The target is a Trm112 family protein from the Terrabacteria group.

Target sequence: MANPDNSQASSIIPDDFLAMLRCVNDEHSRDDGVLRVSGKMLVCTVCGYGYKVEDGIPNMLWDEAIPPNGETVDTAS

Starting nanobody, numbered sequentially along its chain: EVQLVESGGGLVQAGGSLRLSCAASGFWSSIPMLYWYRQAPGKEREWVAAIDDDGTTAYADSVKGRFTISRDNSKNTVYLQMNSLKPEDTAVYYCNVLRKYGSYKFQIYWGQGTQVTVSS

The predicted pose of the binder on its target:
């Protein structure tokens, strides 16, 4: 029996806020860049880039985005 | 220099209304997406509302039906109309913008905050 439970998704950010956010990677359409919660990050469902959430505030700076292999893109803020 | 300037905070009795403004001063072609956050004494900052450049809006559950976010693109200003205010709405309210100014070039802007105090 399939278990479609996504109970973890709203723990770090409200669902309605998450739905407004879009991945900032220019390699794909912004509208396609839907984000999902993965641990303490928001992860793009298209390119896999991650954006940290600290104290309920998503960090959407590309220079601080985390590529799918865990490396940071840039330390400039 | 580009800045966000908040105004409209103050002291109001429960059940009252206030209208906050967040005006982008300096060079802006348009405000992309603007977020309102608030931080009450002894609490973590929390998101309140957002509006994007298409006019799509979203609200935290705690303010839905009472707060309305809107924008005036001719003035590069975003408003937060706060009705039916409660003492738990007491907080410093901040506006925040993520601006894209080029390919992979972004900058975060925060306002200095405006105090809203709701007395019982």
């Amino acid at each position: 029996m399939a278990n479609p439970d996504n109970s973890q998704a709203s723990s770090i950010i409200p669902d309605d806020f998450l739905a407004m956010l879009r991945c900032v990677n220019d390699e794909h359409s912004r509208d396609d860049g839907v984000l999902r919660v993965s641990g303490k990050m928001l992860v793009c469902t298209v390119c896999g880039y991650g954006y940290k959430v600290e104290d309920g505030i998503p960090n959407m700076l590309w220079d601080e985005a985390i590529p799918p292999n865990g490396e940071t893109v840039d330390t400039a803020s | 220099e580009v800045q966000l300037v908040e105004s409209g905070g103050g002291l109001v009795q429960a059940g009252g209304s206030l209208r906050l403004s967040c005006a982008a001063s300096g060079f802006w072609s348009s405000i992309p997406m603007l977020y309102w956050y608030r931080q009450a004494p002894g609490k973590e900052r929390e998101w309140v509302a957002a509006i994007d450049d298409d006019g799509t809006t979203a609200y935290a559950d705690s303010v839905k039906g009472r707060f309305t976010i809107s924008r005036d693109n001719s003035k590069n200003t975003v408003y937060l109309q706060m009705n039916s205010l409660k003492p738990e709405d007491t907080a410093v309210y901040y506006c925040n913008v993520l601006r894209k100014y080029g390919s992979y070039k972004f900058q975060i802007y925060w306002g200095q905050g405006t105090q809203v105090t709701v007395s019982s």

All structures and binding outcomes described here are computed predictions, not experimental measurements.

Could you check whether T56R gives the target a stronger predicted partner than the starting nanobody?

Result: Yes, a stronger one in the model, and this variant becomes the parent. In CDR2, arginine keeps threonine's contact with target M20, though it brings a like charge near target R22. Binder D54 also gains a salt bridge to target R30, so the benefit may be partly indirect.

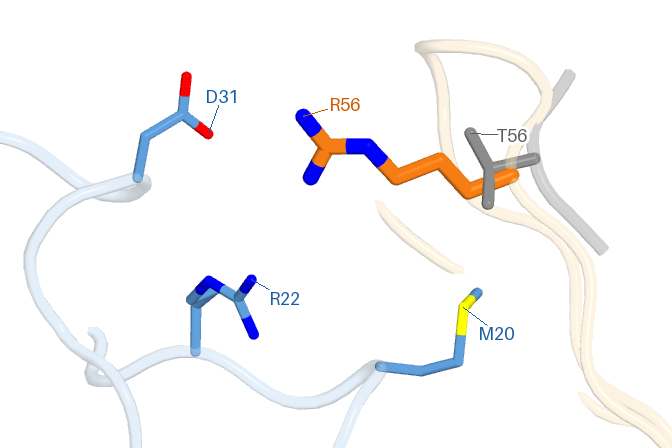
T56R, with the old side chain gray, the new one orange, and target M20, R22 and D31 blue. Only one of the repeated predictions is pictured each time, with dashes for its possible hydrogen bonds; only those that persist from model to model count as bonds in the text.

Claim: the Y104P variant is a better predicted binder than the parent. Agree or disagree?

Result: Disagree; it is predicted to bind far worse. This CDR3 tyrosine lies against target N25, D26 and W62 and hydrogen-bonds along the N25 to E27 loop. Proline holds no lasting contact, and binder K100 loses its salt bridge to target D26. Lacking both an aromatic ring and a backbone NH, proline probably cannot hold this loop.

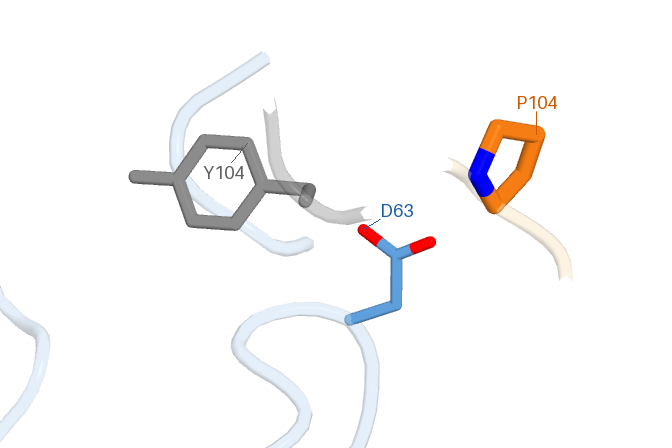
Y104P near target D63, with the old binder laid onto the new pose.

Does the D54Q variant show enhanced predicted affinity over the parent?

Result: No, comparable. Glutamine in CDR2 gives up the salt bridge to target R30 but also removes a negative charge near target D31. The two effects may cancel.

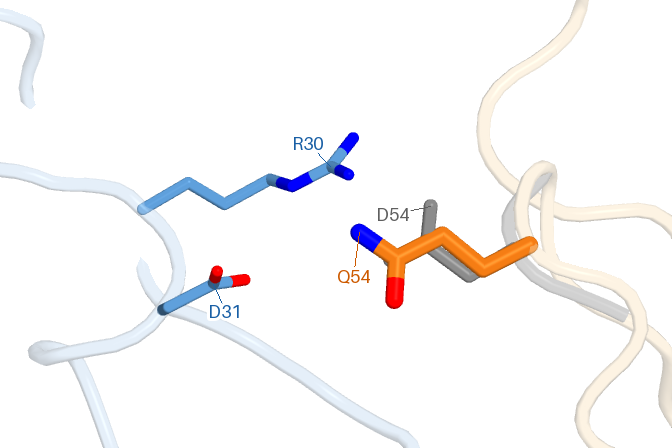
D54Q beside target R30 and D31.

Would you expect R56S to give the target a stronger partner than the parent?

Result: No, a weaker one is predicted. Serine only grazes target M20, and the bridge from binder D54 to target R30 disappears. The short side chain probably covers too little of the methionine.

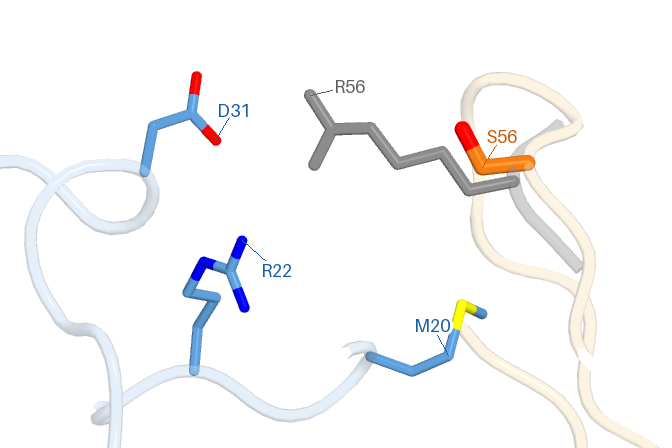
R56S with target M20, R22 and D31.

Claim: T57Y improves on the parent's modelled binding. Agree or disagree?

Result: Disagree; the prediction is about equal. Tyrosine, like threonine, hardly reaches target M20 from this CDR2 position. Binder R56 gains a hydrogen bond to the backbone of target A19, without evident benefit.

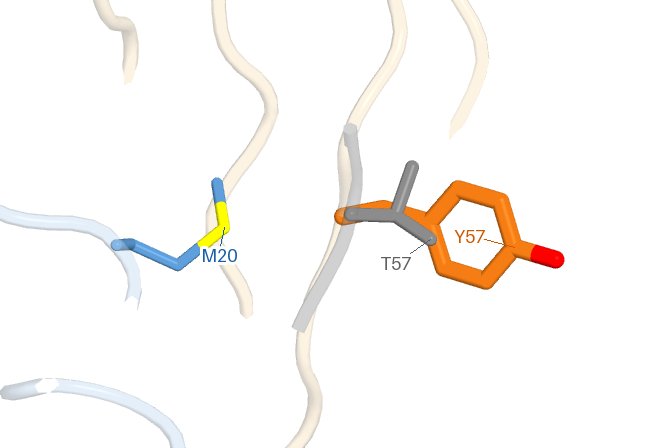
T57Y and target M20.

Does D53S+Y104R enhance computed affinity over the parent?

Result: No, computed affinity is diminished. In CDR2, serine loses the aspartate's salt bridge to target R30. In CDR3, arginine pairs with target D26 and E27 and still meets W62, but lacks tyrosine's hydrogen bonds to the loop. Matching charges may be a poor substitute for that fit, though either mutation could cause the decline.

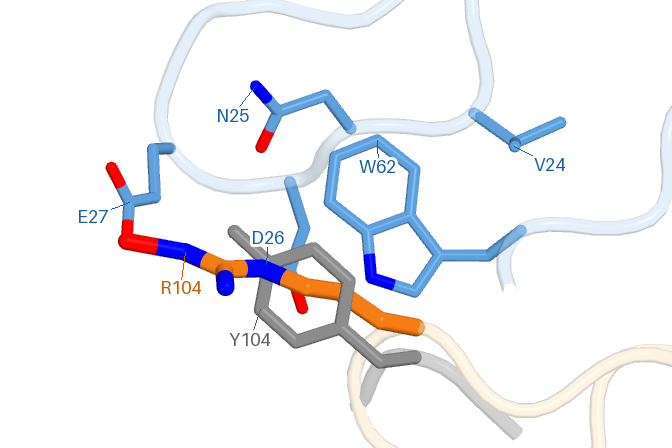
Y104R among target V24, N25, D26, E27 and W62.

Can you tell whether P32E makes a stronger predicted partner than the parent?

Result: It makes an equivalent one in the model. Proline in CDR1 scarcely meets target R30, whereas glutamate forms a salt bridge with it. Binder D53 and D54 lose their own bridges to that arginine, so the new acid seems merely to replace them.

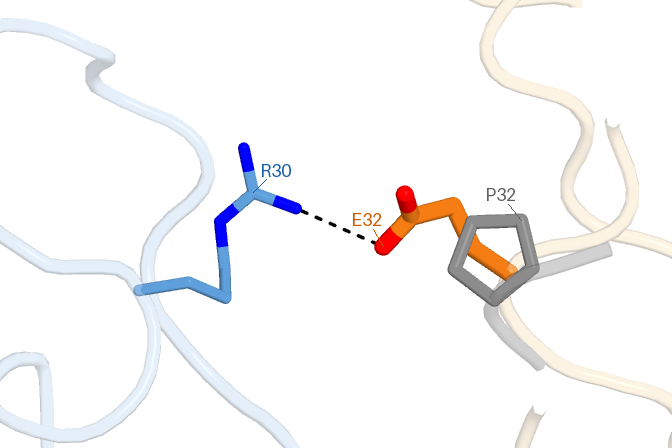
P32E and target R30.

Claim: A58R+S103N is predicted to bind better than the parent. Agree or disagree?

Result: Disagree; predicted binding is far worse. In the parent, A58 in CDR2 rests against target D16 and M20, and S103 in CDR3 hydrogen-bonds to target D26. The variant cannot be placed reliably on the target, so its contacts are unknown. Arginine may be too bulky for alanine's space, but neither mutation is tested alone.

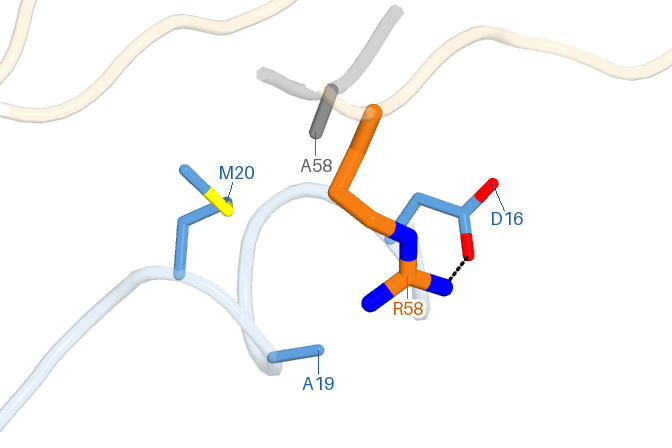
A58R with target D16, A19 and M20.

Does T57V show enhanced modelled affinity over the parent?

Result: No, comparable. Valine swaps threonine's hydroxyl for a methyl group, and contact with target M20 stays marginal. The parent still carries only T56R.

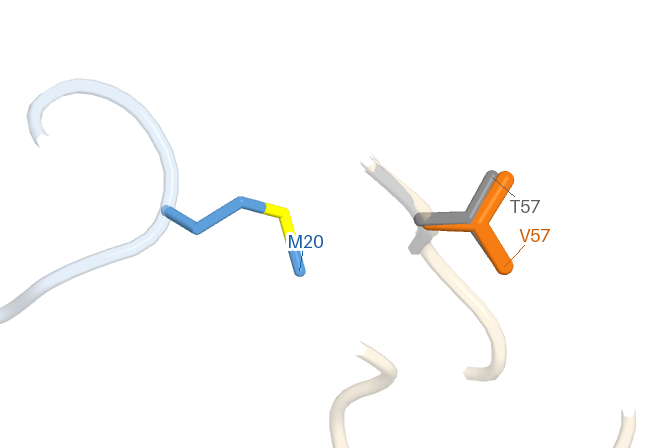
T57V and target M20.

Could you check whether F106N gives the target a stronger predicted partner than the parent?

Result: Yes, a stronger one is predicted, and F106N joins T56R in the parent. The CDR3 phenylalanine leans on target V24 and W62. Asparagine instead hydrogen-bonds to the backbone of target M60 and W62 and sits against L61. Satisfying these backbone groups apparently outweighs losing the ring, along with hydrogen bonds from binder S103 and Y104 to target D26.

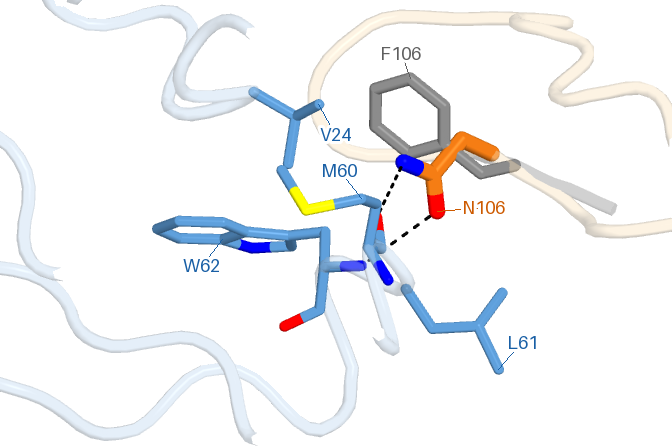
F106N among target V24, M60, L61 and W62.

Claim: K100T+Y104F is a better modelled binder than the new parent. Agree or disagree?

Result: Disagree; it is modelled as far worse. Threonine in CDR3 cannot keep lysine's salt bridge to target D26. Phenylalanine lacks only tyrosine's hydroxyl, yet loses its steady hold on target N25, D26, E27 and W62. Polar contacts probably secure this part of CDR3, although the two effects cannot be separated.

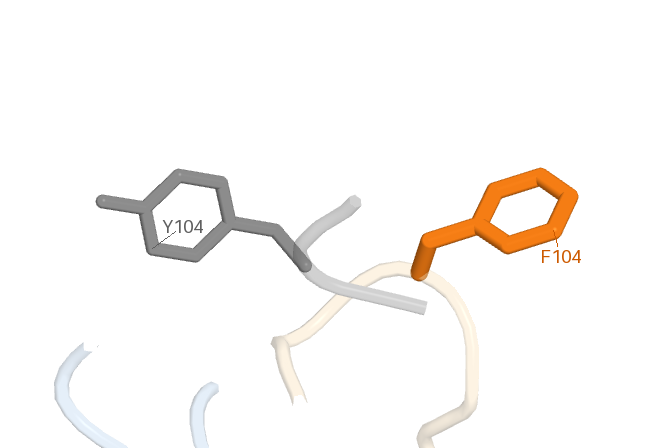
Y104F, with the old binder laid onto the new pose and no target residue near enough to draw.

Does I108Q show enhanced predicted affinity over the parent?

Result: No, comparable. Isoleucine in CDR3 makes a hydrophobic contact with target L61, while glutamine only brushes target P58 and L61. That contact seems to contribute little.

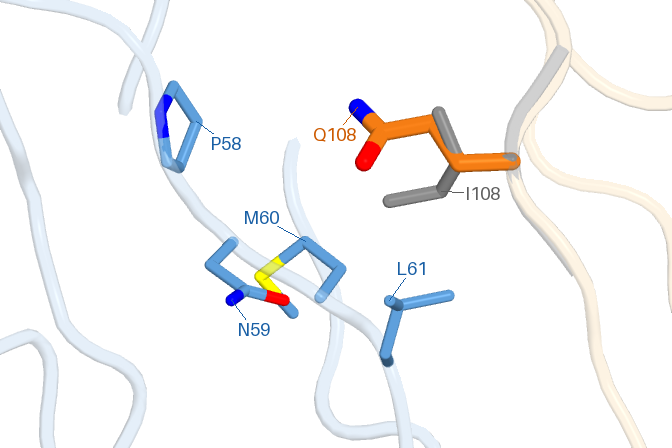
I108Q with target P58, N59, M60 and L61.

Would you expect D53F+R56G to make a stronger partner than the parent?

Result: No, a far weaker one is predicted. Phenylalanine forfeits the salt bridge to target R30 and finds no stable contact, while glycine leaves target M20 almost untouched. The nanobody shifts, separating binder Y35, Y37 and K100 from target L21, F17 and D26, respectively. Together, these CDR2 mutations appear to unsettle the wider interface.

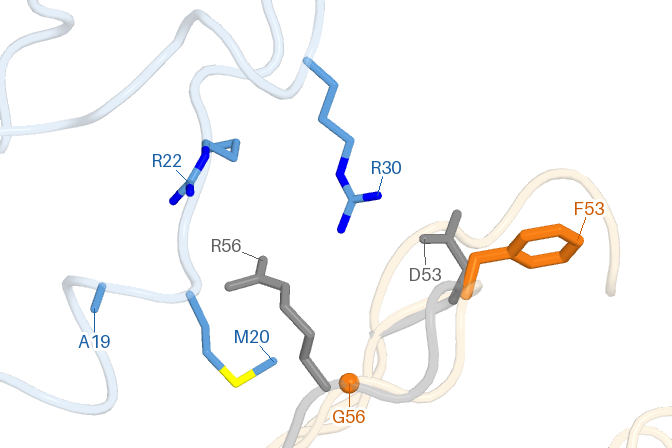
D53F+R56G with target A19, M20, R22 and R30.

Claim: G102K improves on the parent's computed binding. Agree or disagree?

Result: Disagree; computed binding is far worse. Glycine in CDR3 only skims target D26. Lysine contacts target D26 and W62, forms a salt bridge to E27 and makes a backbone hydrogen bond with V24. However, binder Y104 loses its packing against target N25 and its backbone hydrogen bond to D26, and binder Y37 leaves target F17. The new contacts may displace more valuable ones.

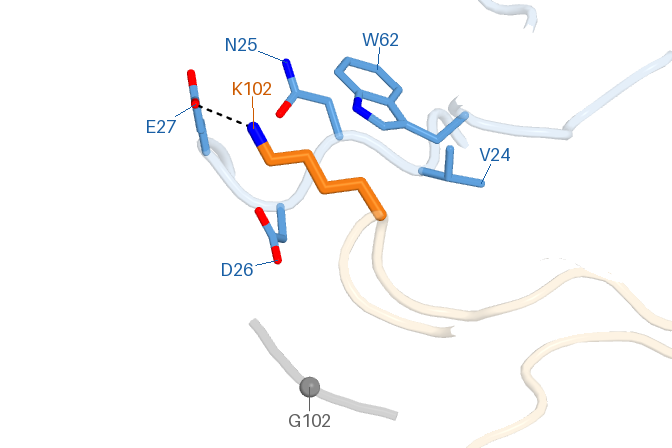
G102K with target V24, N25, D26, E27 and W62, the old binder laid onto the new pose.

Does R56Q enhance predicted affinity over the parent?

Result: No, predicted affinity is diminished. Glutamine makes only glancing contact with target M20, and a contact gained between binder R45 and target I57 does not compensate. As with serine, poorer coverage of the methionine is a plausible cause.

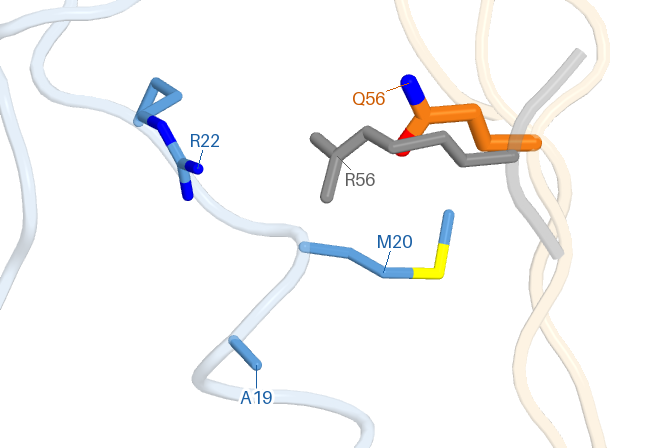
R56Q with target A19, M20 and R22.

Can you tell whether P32D+T57I gives the target a stronger predicted partner than the parent?

Result: Yes, a stronger one in the model, and both mutations are kept. Aspartate turns proline's faint contact with target R30 into a salt bridge, and binder D53 and D54 keep theirs, unlike with P32E. Isoleucine stays at the fringe of target M20, while binder R56 gains a hydrogen bond to the backbone of target A19. The shorter acid may share the target arginine more easily, but neither mutation can be credited alone.

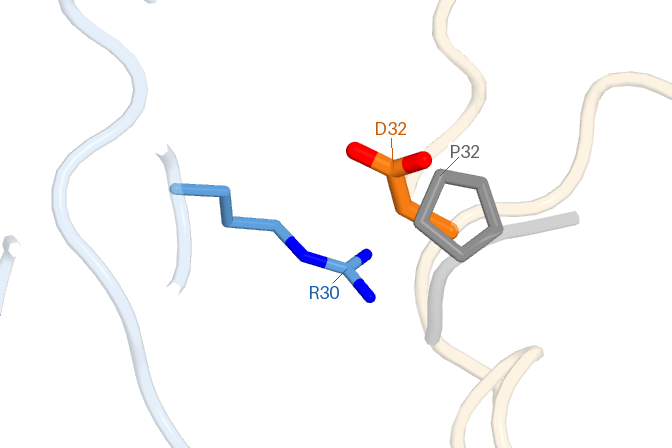
P32D and target R30.

The best design overall is P32D+T56R+T57I+F106N, predicted to bind far better than the starting nanobody, with a confidently modelled interface.

Final sequence: EVQLVESGGGLVQAGGSLRLSCAASGFWSSIDMLYWYRQAPGKEREWVAAIDDDGRIAYADSVKGRFTISRDNSKNTVYLQMNSLKPEDTAVYYCNVLRKYGSYKNQIYWGQGTQVTVSS

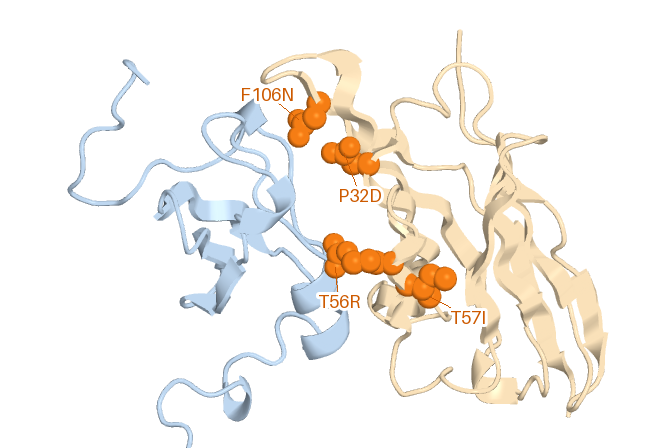
The whole final complex, with the target pale blue, the binder pale orange and the side chains that differ from the start as orange spheres.

Against this target, the predictions favor a hydrophobic core with well-placed polar contacts around it. Binder Y35, Y37, W47 and W110 cover target P14, F17, L21 and I57, while binder M33 and L98 meet target M20 and M60, though none of these positions is tested by mutation. Near target M20, arginine is the best residue tried at binder position 56. Target R30 appears to suit aspartates at binder positions 32, 53 and 54, although D54 is replaceable.

In CDR3, the predictions favor K100 and Y104 against the target's N25 to E27 loop, glycine at 102, and asparagine at 106 to bond with the target backbone. Binder positions 57 and 108 tolerate the changes tried. The changes to avoid are serine or glutamine at 56, lysine at 102 and proline at 104. Paired mutations also suggest, less firmly, avoiding bulk at 58 and other replacements for Y104, even when these offer new salt bridges.